# An antibody Fv against a TFIIS-type domain-containing protein

The target was a TFIIS-type domain-containing protein from Christensenellaceae, possibly a single domain of it.

Target sequence: MANFFGKDGKQLTDEELEQAVGGLTFTEGSSFFKLMMQKKCSHCGSIEFTVDAVSQNKDTVYVRCKKCGTVYDLENK

Starting Fv, numbered sequentially along each chain: VH: EVQLVESGGGLMRPGGSLKLSCAASGFTFSDYSMSWVRQTPEKRLEWVAYIFLDDSYTYYADTEKGRFTISRDNAKNTLYLQLSSLKIEDTAMYYCVRLNEYTYHADYWGQGTSVTVSS VL: DIKMTQSPSSMYASLGERVTFTCKASQDVFIYVSWFQQRPGKSPKTLIYRTSTLADGVPSRFSGSGSGQDYSLTISSLEYEDMGVYFCLQDRFYPTTFGGGTKLELK

The two are predicted to dock like this:
């Protein structure tokens, strides 16, 4: 299960993660929540990510692998 | 005060080898991922290699694949770049770059060490 | 690789003038653009990261903006110490790539 971190390096709770990604399209048990929790870095295999930003239309979350620095755009479909 | 001081550059023939060093001070070196970036005589900047805050992950630009090795010694606060099979196009100023702990942006650049490869 | 295009290759401006540098990415790099300055004979210094966030110790006359493929760096009122070459970079995609730079010279 992936772990997500804020800009201060602190691991986000599920509730804090929901707030960081804009709330209305992200609930525990949703397909998007599941997509995020299953994320694994394809370059280095790490399951630790920082949450960098959310797109203006709130359909995409940008996360960075804490190990290799690779950025992923996770789309809420 | 964050300081990054590179050394080990010099004049080499094609096919030669050099080991560059970057001495770090003013911060907890083992908390930071690092990169090497080089600047060609034409002033173009090219990313060379990346290393995680420990030695568990490294990544290299395609042009240096198999010829360069990035490493670090956290006990000595030192980053290294082993250059092998040098080519004329490897001529550049080599910079040690600290990546921010959380955002991974290049936050400090070293002084640079010059590598010249000529026949 | 993402191509970062800076033009023009040099600019000529007067003290106190507002100066804007531009950088175009070959594809959408979403906020992942940094700007840095290289004064003559010196190593690079990071000014802006994440498009618009001012790096520590950088004067407030520097600002950044942009989105998608188009990014800019602005000096609100040019000072003598601002002479040098300005580079953009993107770190949305591996490998990190740099613009070719724009040299800023006094009129």
């Amino acid at each position: 299960m992936a772990n997500f971190f804020g800009k201060d390096g602190k691991q986000l709770t599920d509730e804090e993660l929901e707030q960081a990604v804009g709330g209305l399209t992200f609930t525990e048990g949703s397909s998007f929540f599941k997509l995020m929790m299953q994320k694994k870095c394809s370059h280095c295999g790490s399951i630790e990510f920082t949450v960098d930003a959310v797109s203006q239309n709130k359909d995409t979350v940008y996360v960075r692998c804490k190990k290799c620095g690779t950025v992923y755009d996770l789309e809420n479909k | 005060e964050v300081q990054l001081v590179e050394s080990g550059g010099g004049l080499m023939r094609p096919g030669g080898s050099l080991k560059l060093s970057c001495a770090a001070s003013g911060f907890t070196f083992s908390d930071y991922s690092m990169s090497w970036v080089r600047q060609t005589p034409e002033k173009r900047l090219e990313w060379v290699a990346y290393i995680f805050l420990d030695d568990s992950y490294t990544y290299y630009a395609d042009t240096e694949k198999g010829r360069f090795t990035i490493s670090r010694d956290n006990a000595k606060n030192t980053l290294y770049l082993q250059l092998s099979s040098l080519k004329i196009e490897d001529t550049a100023m080599y910079y040690c770059v600290r990546l921010n702990e959380y955002t991974y942006h290049a936050d400090y650049w070293g002084q640079g060490t010059s590598v010249t490869v000529s026949s | 690789d993402i191509k970062m295009t800076q033009s023009p290759s040099s600019m000529y401006a007067s003290l106190g003038e507002r100066v804007t540098f531009t950088c175009k990415a070959s594809q959408d790099v979403f906020i992942y653009v940094s700007w840095f300055q290289q004064r003559p004979g010196k190593s690079p210094k990071t000014l802006i990261y994440r498009t618009s966030t001012l790096a520590d110790g950088v004067p407030s006359r520097f600002s950044g903006s942009g989105s998608g493929q188009d990014y800019s760096l602005t000096i609100s009122s040019l000072e003598y110490e601002d002479m040098g070459v300005y580079f953009c970079l993107q770190d949305r995609f591996y490998p990190t790539t740099f613009g070719g730079g724009t040299k800023l010279e006094l009129k």

Every structure and every effect on binding here was computed, not measured.

## CDR-H2 and the light-chain aromatics

We began with heavy-chain S56Y, and the predicted interaction lost a great deal of strength against the running best, our starting design. This CDR-H2 serine had only grazed target K67, yet with tyrosine there was no dependable pose. Perhaps the ring was too bulky, though so light a contact hardly explained the loss.

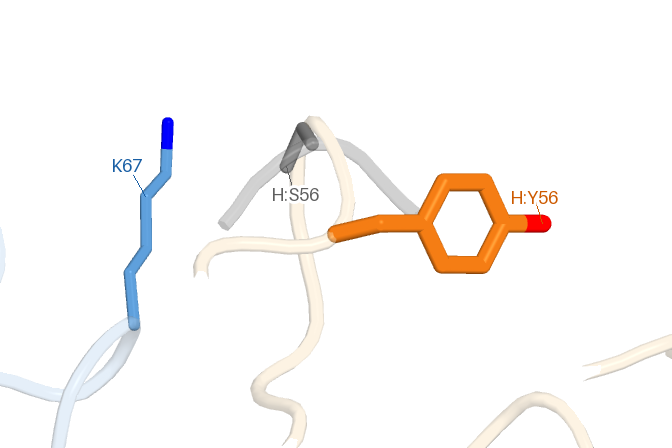
Heavy-chain S56Y beside target K67, with the old side chain gray, the new one orange and target residues blue. Throughout, dashed lines are the polar contacts of just the one model drawn; some don't hold up in repeat predictions, and the text doesn't count them.

Judged against the running best, heavy-chain Y102K + light-chain F30Y conferred greatly diminished predicted binding. The CDR-H3 tyrosine had rested on target K7, D8 and G9, and the CDR-L1 phenylalanine on target A53, S55 and Y62. The variant could not be placed reliably, and we couldn't tell which swap was responsible.

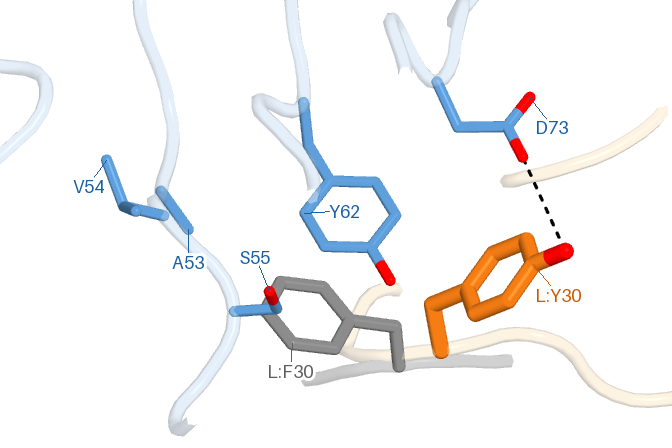
Light-chain F30Y with target A53, S55, Y62 and D73.

Carrying heavy-chain Y57D + light-chain Y32L, the modelled complex appeared far less stable than the running best. Heavy-chain Y57 had covered target C44, K67 and C68. Light-chain Y32 had hydrogen-bonded to target D52 and packed against it, Y62, R64 and V71. Removing both rings probably sacrificed too much surface, but the uncertain pose left no new contacts to read.

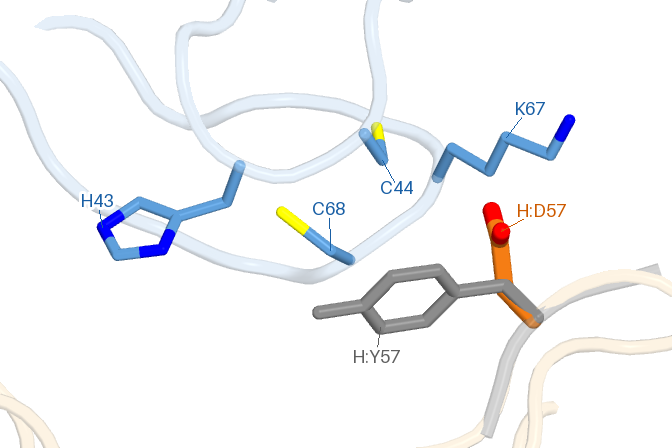
Heavy-chain Y57D, laid onto the earlier design's pose, with target H43, C44, K67 and C68.

In round four, the light-chain F30G variant lost predicted strength against the running best. Glycine has no side chain to lay across target A53, S55 and Y62, and it kept no steady contact. A new backbone hydrogen bond between light-chain D91 and target R64 apparently didn't compensate.

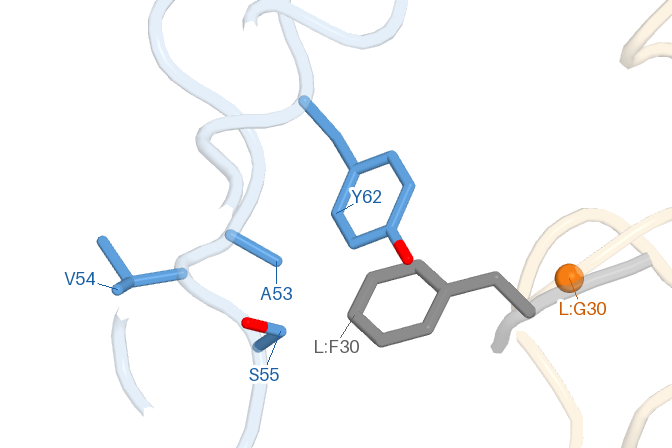
Light-chain F30G with target A53, V54, S55 and Y62.

Heavy-chain S56D conferred much weaker predicted binding than the running best. You might have expected aspartate to pair with nearby target K67, but no trustworthy pose emerged. With both a ring and a small acid faring badly, the serine may have mattered for local fit or loop shape.

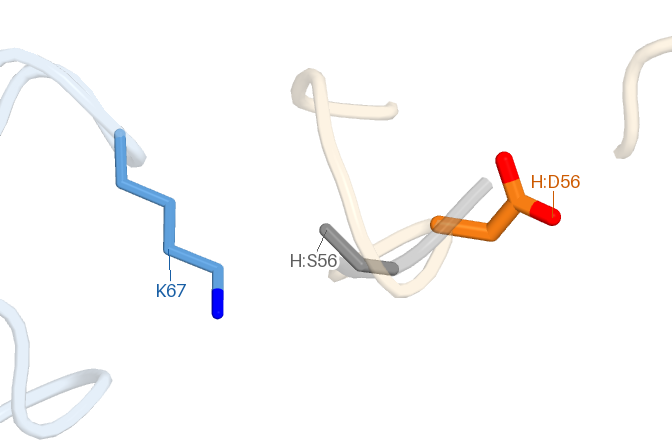
Heavy-chain S56D beside target K67.

With light-chain Y32F, the modelled complex appeared less stable than the running best. The ring still met target D52, Y62 and V71, but the hydrogen bond to D52 and the packing on R64 were gone. Although heavy-chain T103 gained a backbone hydrogen bond to target R64, the tyrosine hydroxyl seemed worth more.

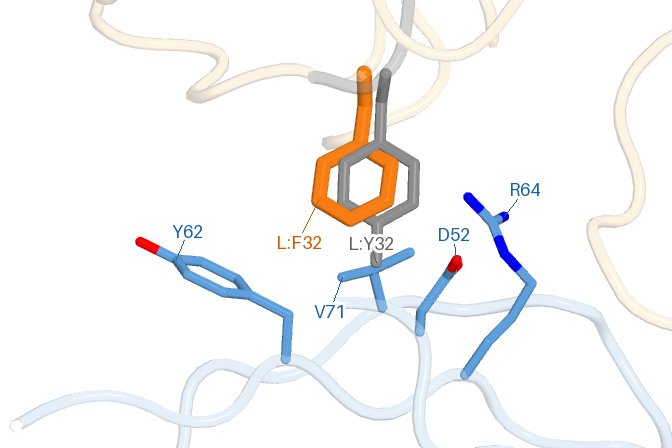
Light-chain Y32F among target D52, Y62, R64 and V71.

The interaction made by the light-chain F30N variant was predicted to lose strength against the running best. Asparagine kept contact with target Y62 but let go of A53 and S55, and light-chain D91 again gained its backbone bond to target R64. A polar amide was plausibly a poorer partner for that tyrosine than a hydrophobic group.

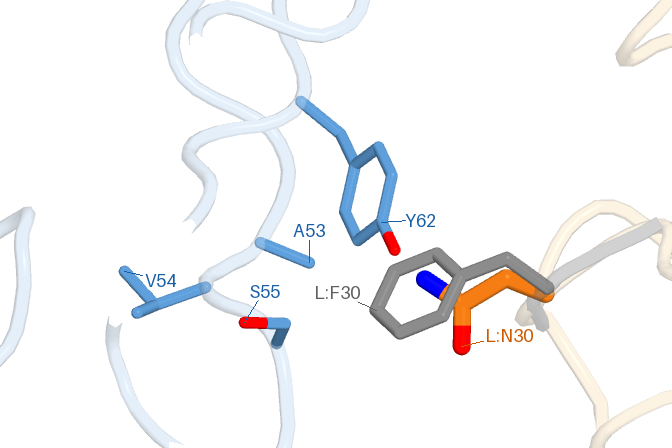
Light-chain F30N with target A53, V54, S55 and Y62.

## The heavy-chain tyrosines, CDR-L3 and CDR-L1

Judged against the running best, heavy-chain Y57H + Y104H conferred diminished predicted binding. Histidine 57 preserved the packing on target C44, K67 and C68. In CDR-H3, histidine 104 stayed on target R64 and G69 but lost the tyrosine's packing on K66 and its hydrogen bond to that backbone. Heavy-chain T103 gained a backbone bond to target R64. Either of the smaller, more polar rings could have been costly.

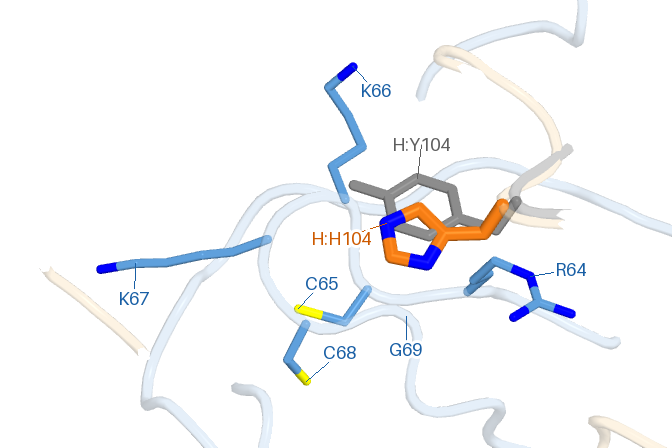
Heavy-chain Y104H along target R64 through G69.

Carrying light-chain R92Y + Y94L, the modelled complex appeared far less stable than the running best, with no convincing pose. In CDR-L3, R92 had formed a salt bridge with target D73, packed on V71 and hydrogen-bonded to its backbone. Light-chain Y94 had hydrogen-bonded to the backbone of target C68. The swaps removed a positive charge and a side-chain donor together, and either might have mattered.

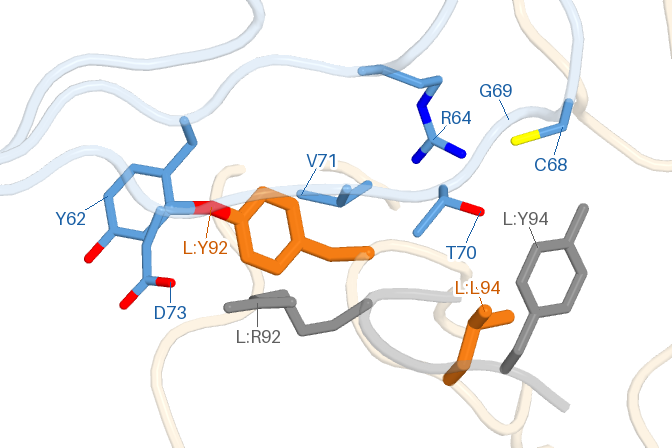
Light-chain R92Y + Y94L with target R64, C68, T70, V71 and D73.

In round ten, the heavy-chain Y57I variant lost much of the running best's predicted strength and had no reliable placement. Isoleucine is hydrophobic but short and branched, so covering target C44, K67 and C68 seemed to need something more like a flat ring.

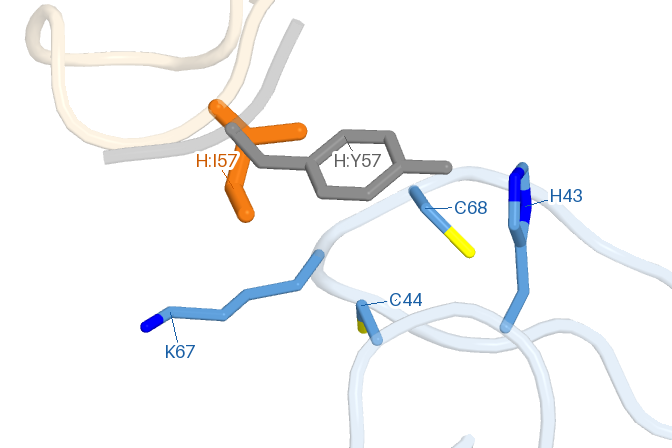
Heavy-chain Y57I with target H43, C44, K67 and C68.

Light-chain F30L + I31F conferred essentially no change in predicted binding, so the running best stayed. Leucine 30 retained only target Y62, while phenylalanine 31 packed on target D52 and A53, where isoleucine had just brushed A53. Among the shifts elsewhere, light-chain Y94 gained packing on target C68, light-chain Y32 left target Y62, and heavy-chain Y102 left target K7. Gains and losses may simply have cancelled.

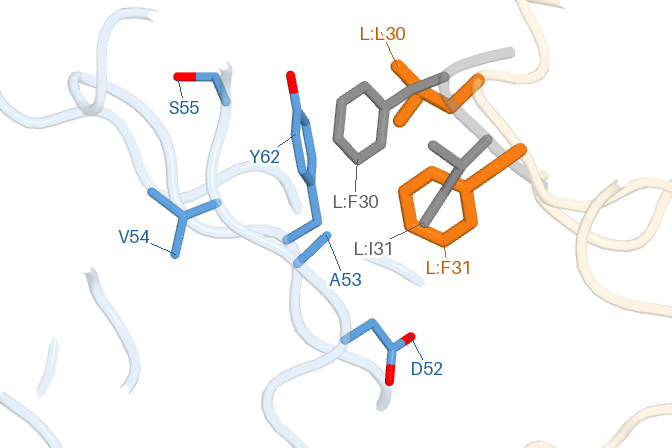
Light-chain F30L + I31F with target D52, A53, S55 and Y62.

Carrying light-chain Y94K, the modelled complex appeared more stable than the running best. Lysine kept the hydrogen bond to the backbone of target C68 and added packing on C68 and T70. Its long, flexible chain could probably lie along that surface while still offering a donor. We carried this swap forward as the new running best.

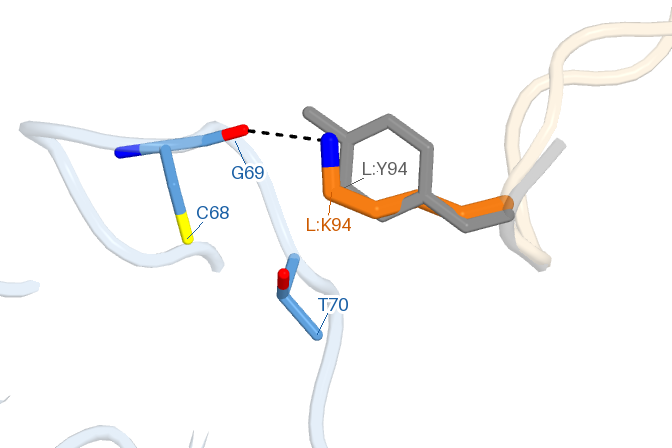
Light-chain Y94K with target C68, G69 and T70.

## The heavy chain around target K67

The heavy-chain Y57P variant lost a large amount of predicted strength against the running best. Proline touched only target K67, giving up C44 and C68. It lacks tyrosine's reach, and its constrained backbone may also have distorted CDR-H2.

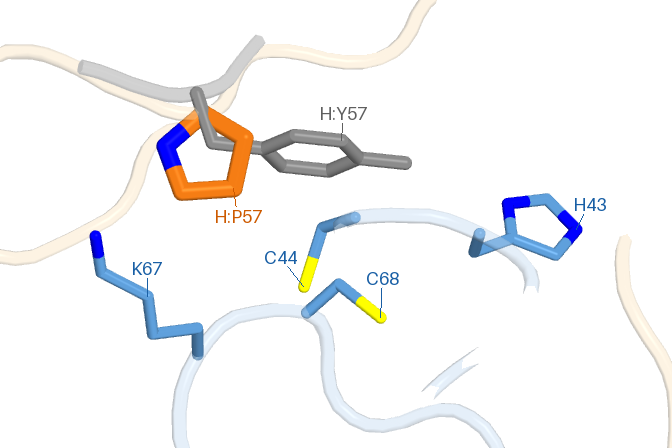
Heavy-chain Y57P with target H43, C44, K67 and C68.

Judged against the running best, heavy-chain Y50D + light-chain R92N conferred sharply diminished predicted binding. Heavy-chain Y50 had hydrogen-bonded to the backbone of target K67 and packed on C68, while light-chain R92 had lain on target V71 and paired with D73. The shorter replacements seemed unlikely to reproduce those contacts, but without a credible pose we could single out neither.

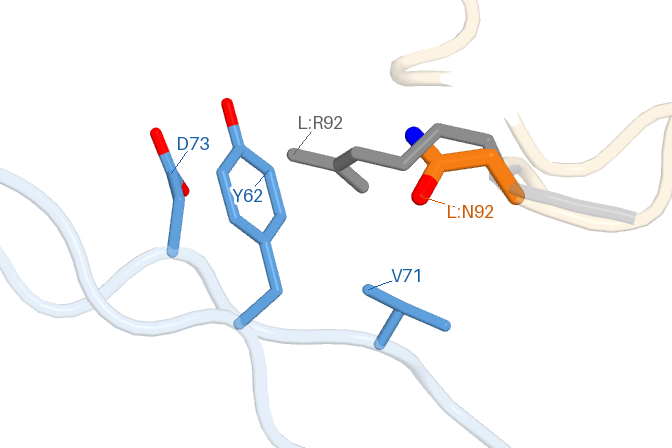
Light-chain R92N, laid onto the earlier design's pose, with target Y62, V71 and D73.

With heavy-chain F52M, the modelled complex appeared far less stable than the running best, and its pose was unresolved. The CDR-H2 phenylalanine had packed on target K67. An aromatic face suits a lysine's hydrocarbon stem and positive charge, and flexible methionine may have been a poor substitute.

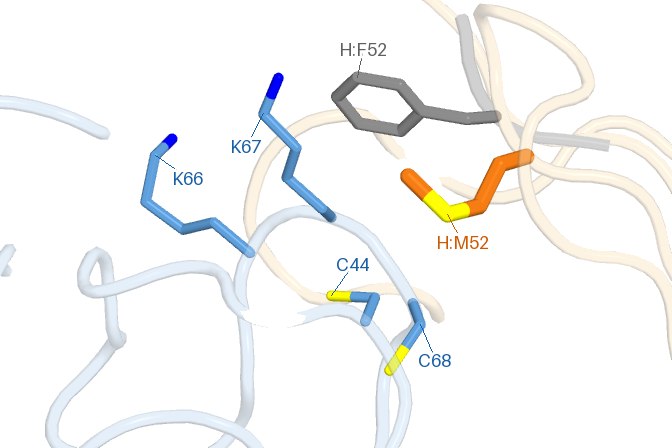
Heavy-chain F52M with target C44, K66, K67 and C68.

## CDR-H3 and its partner loops

The heavy-chain Y104Q + light-chain I31H variant lost predicted strength against the running best. Glutamine stayed on target R64 and traded a hydrogen bond to the K66 backbone for one to C65, but gave up packing on K66, C68 and G69. Histidine lost the isoleucine's faint contact with target D52 and A53, and neighbouring light-chain F30 and Y32 also shed some packing. That thinner coverage may have explained the combined loss.

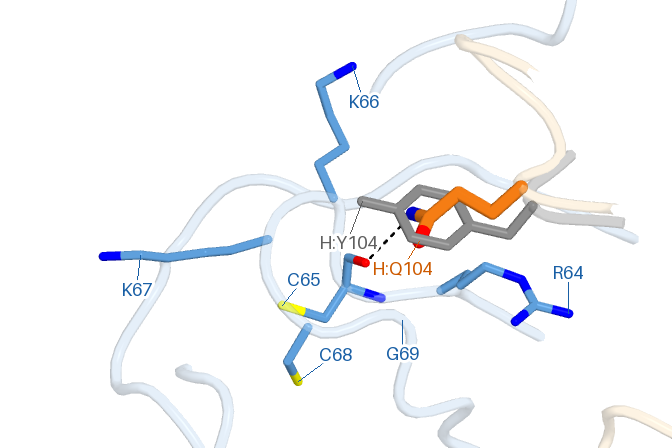
Heavy-chain Y104Q along target R64 through G69.

Heavy-chain Y104F + light-chain F30I conferred improved predicted binding over the running best, and both swaps were carried forward. Phenylalanine 104 kept the packing on target R64, C68 and G69 but lost K66, hydrogen bond included. Isoleucine 30 held only target Y62. Light-chain I31 settled onto target A53, while light-chain Y32 left target Y62. These contacts didn't explain the gain, and neither swap could claim it alone, but the bond to K66 seemed dispensable here.

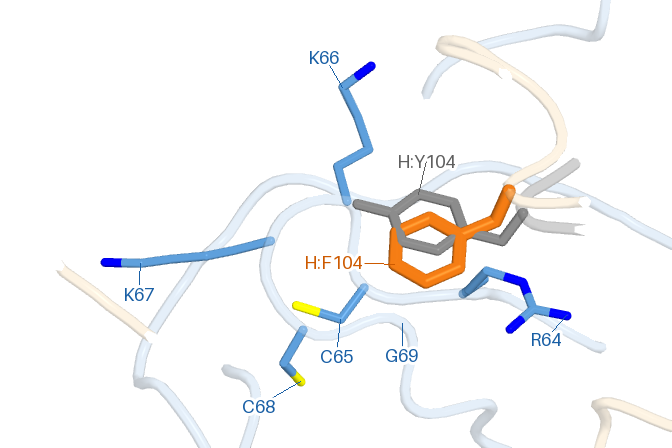
Heavy-chain Y104F along target R64 through G69.

Carrying heavy-chain Y50G + T103N, the modelled complex appeared less stable than that new running best. Glycine lost the hydrogen bond to the target K67 backbone and the packing on C68, while asparagine, like threonine, merely skimmed target R64. Some packing appeared elsewhere, but hydrogen bonds from light-chain D91 to target R64 and from light-chain K94 to target T70 disappeared. The missing tyrosine was the likelier cause, though it wasn't tested alone.

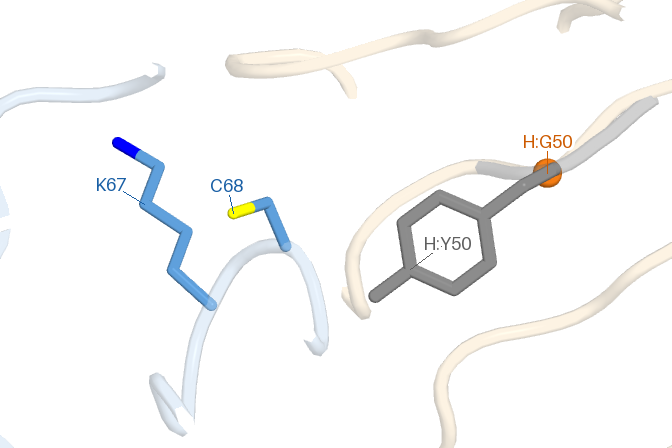
Heavy-chain Y50G with target K67 and C68.

## The whole interface

The best design overall came from round seventeen and carried heavy-chain Y104F + light-chain F30I + light-chain Y94K. It was predicted to bind far better than the start, with a confidently modelled interface.

Final Fv: VH: EVQLVESGGGLMRPGGSLKLSCAASGFTFSDYSMSWVRQTPEKRLEWVAYIFLDDSYTYYADTEKGRFTISRDNAKNTLYLQLSSLKIEDTAMYYCVRLNEYTFHADYWGQGTSVTVSS VL: DIKMTQSPSSMYASLGERVTFTCKASQDVIIYVSWFQQRPGKSPKTLIYRTSTLADGVPSRFSGSGSGQDYSLTISSLEYEDMGVYFCLQDRFKPTTFGGGTKLELK

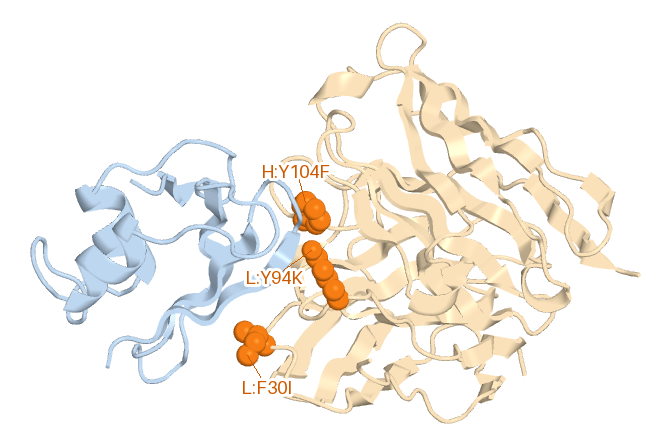
The whole final complex, with the target pale blue, the binder pale orange and side chains that differ from the start as orange spheres.

So what did this target want? Around its C44, K67 and C68, the predictions favored aromatic cover from heavy-chain Y50, F52 and Y57, with Y50 also bonding to the target backbone. They favored keeping the small, neutral heavy-chain S56, which hydrogen-bonded to target K67 in the final model. Tyrosine or aspartate at 56, methionine at 52, and isoleucine or proline at 57 were the clearest things to avoid.

On the target's strands, the predictions favored light-chain Y32 with its hydroxyl on target D52. The final model also kept complementary charges, with light-chain R50, D91 and R92 paired with target D52, R64 and D73 respectively, although none was tested alone. At light-chain 94, a lysine reaching target C68 and T70 was favored over tyrosine.

More tentatively, since the evidence came largely from paired swaps, the predictions favored keeping heavy-chain Y102 on target D8 and G9, and a hydrophobic ring at heavy-chain 104, over target R64, C68 and G69, in preference to histidine or glutamine. At light-chain 30, they favored a hydrophobic side chain against target Y62, not necessarily an aromatic one, and disfavored glycine and asparagine.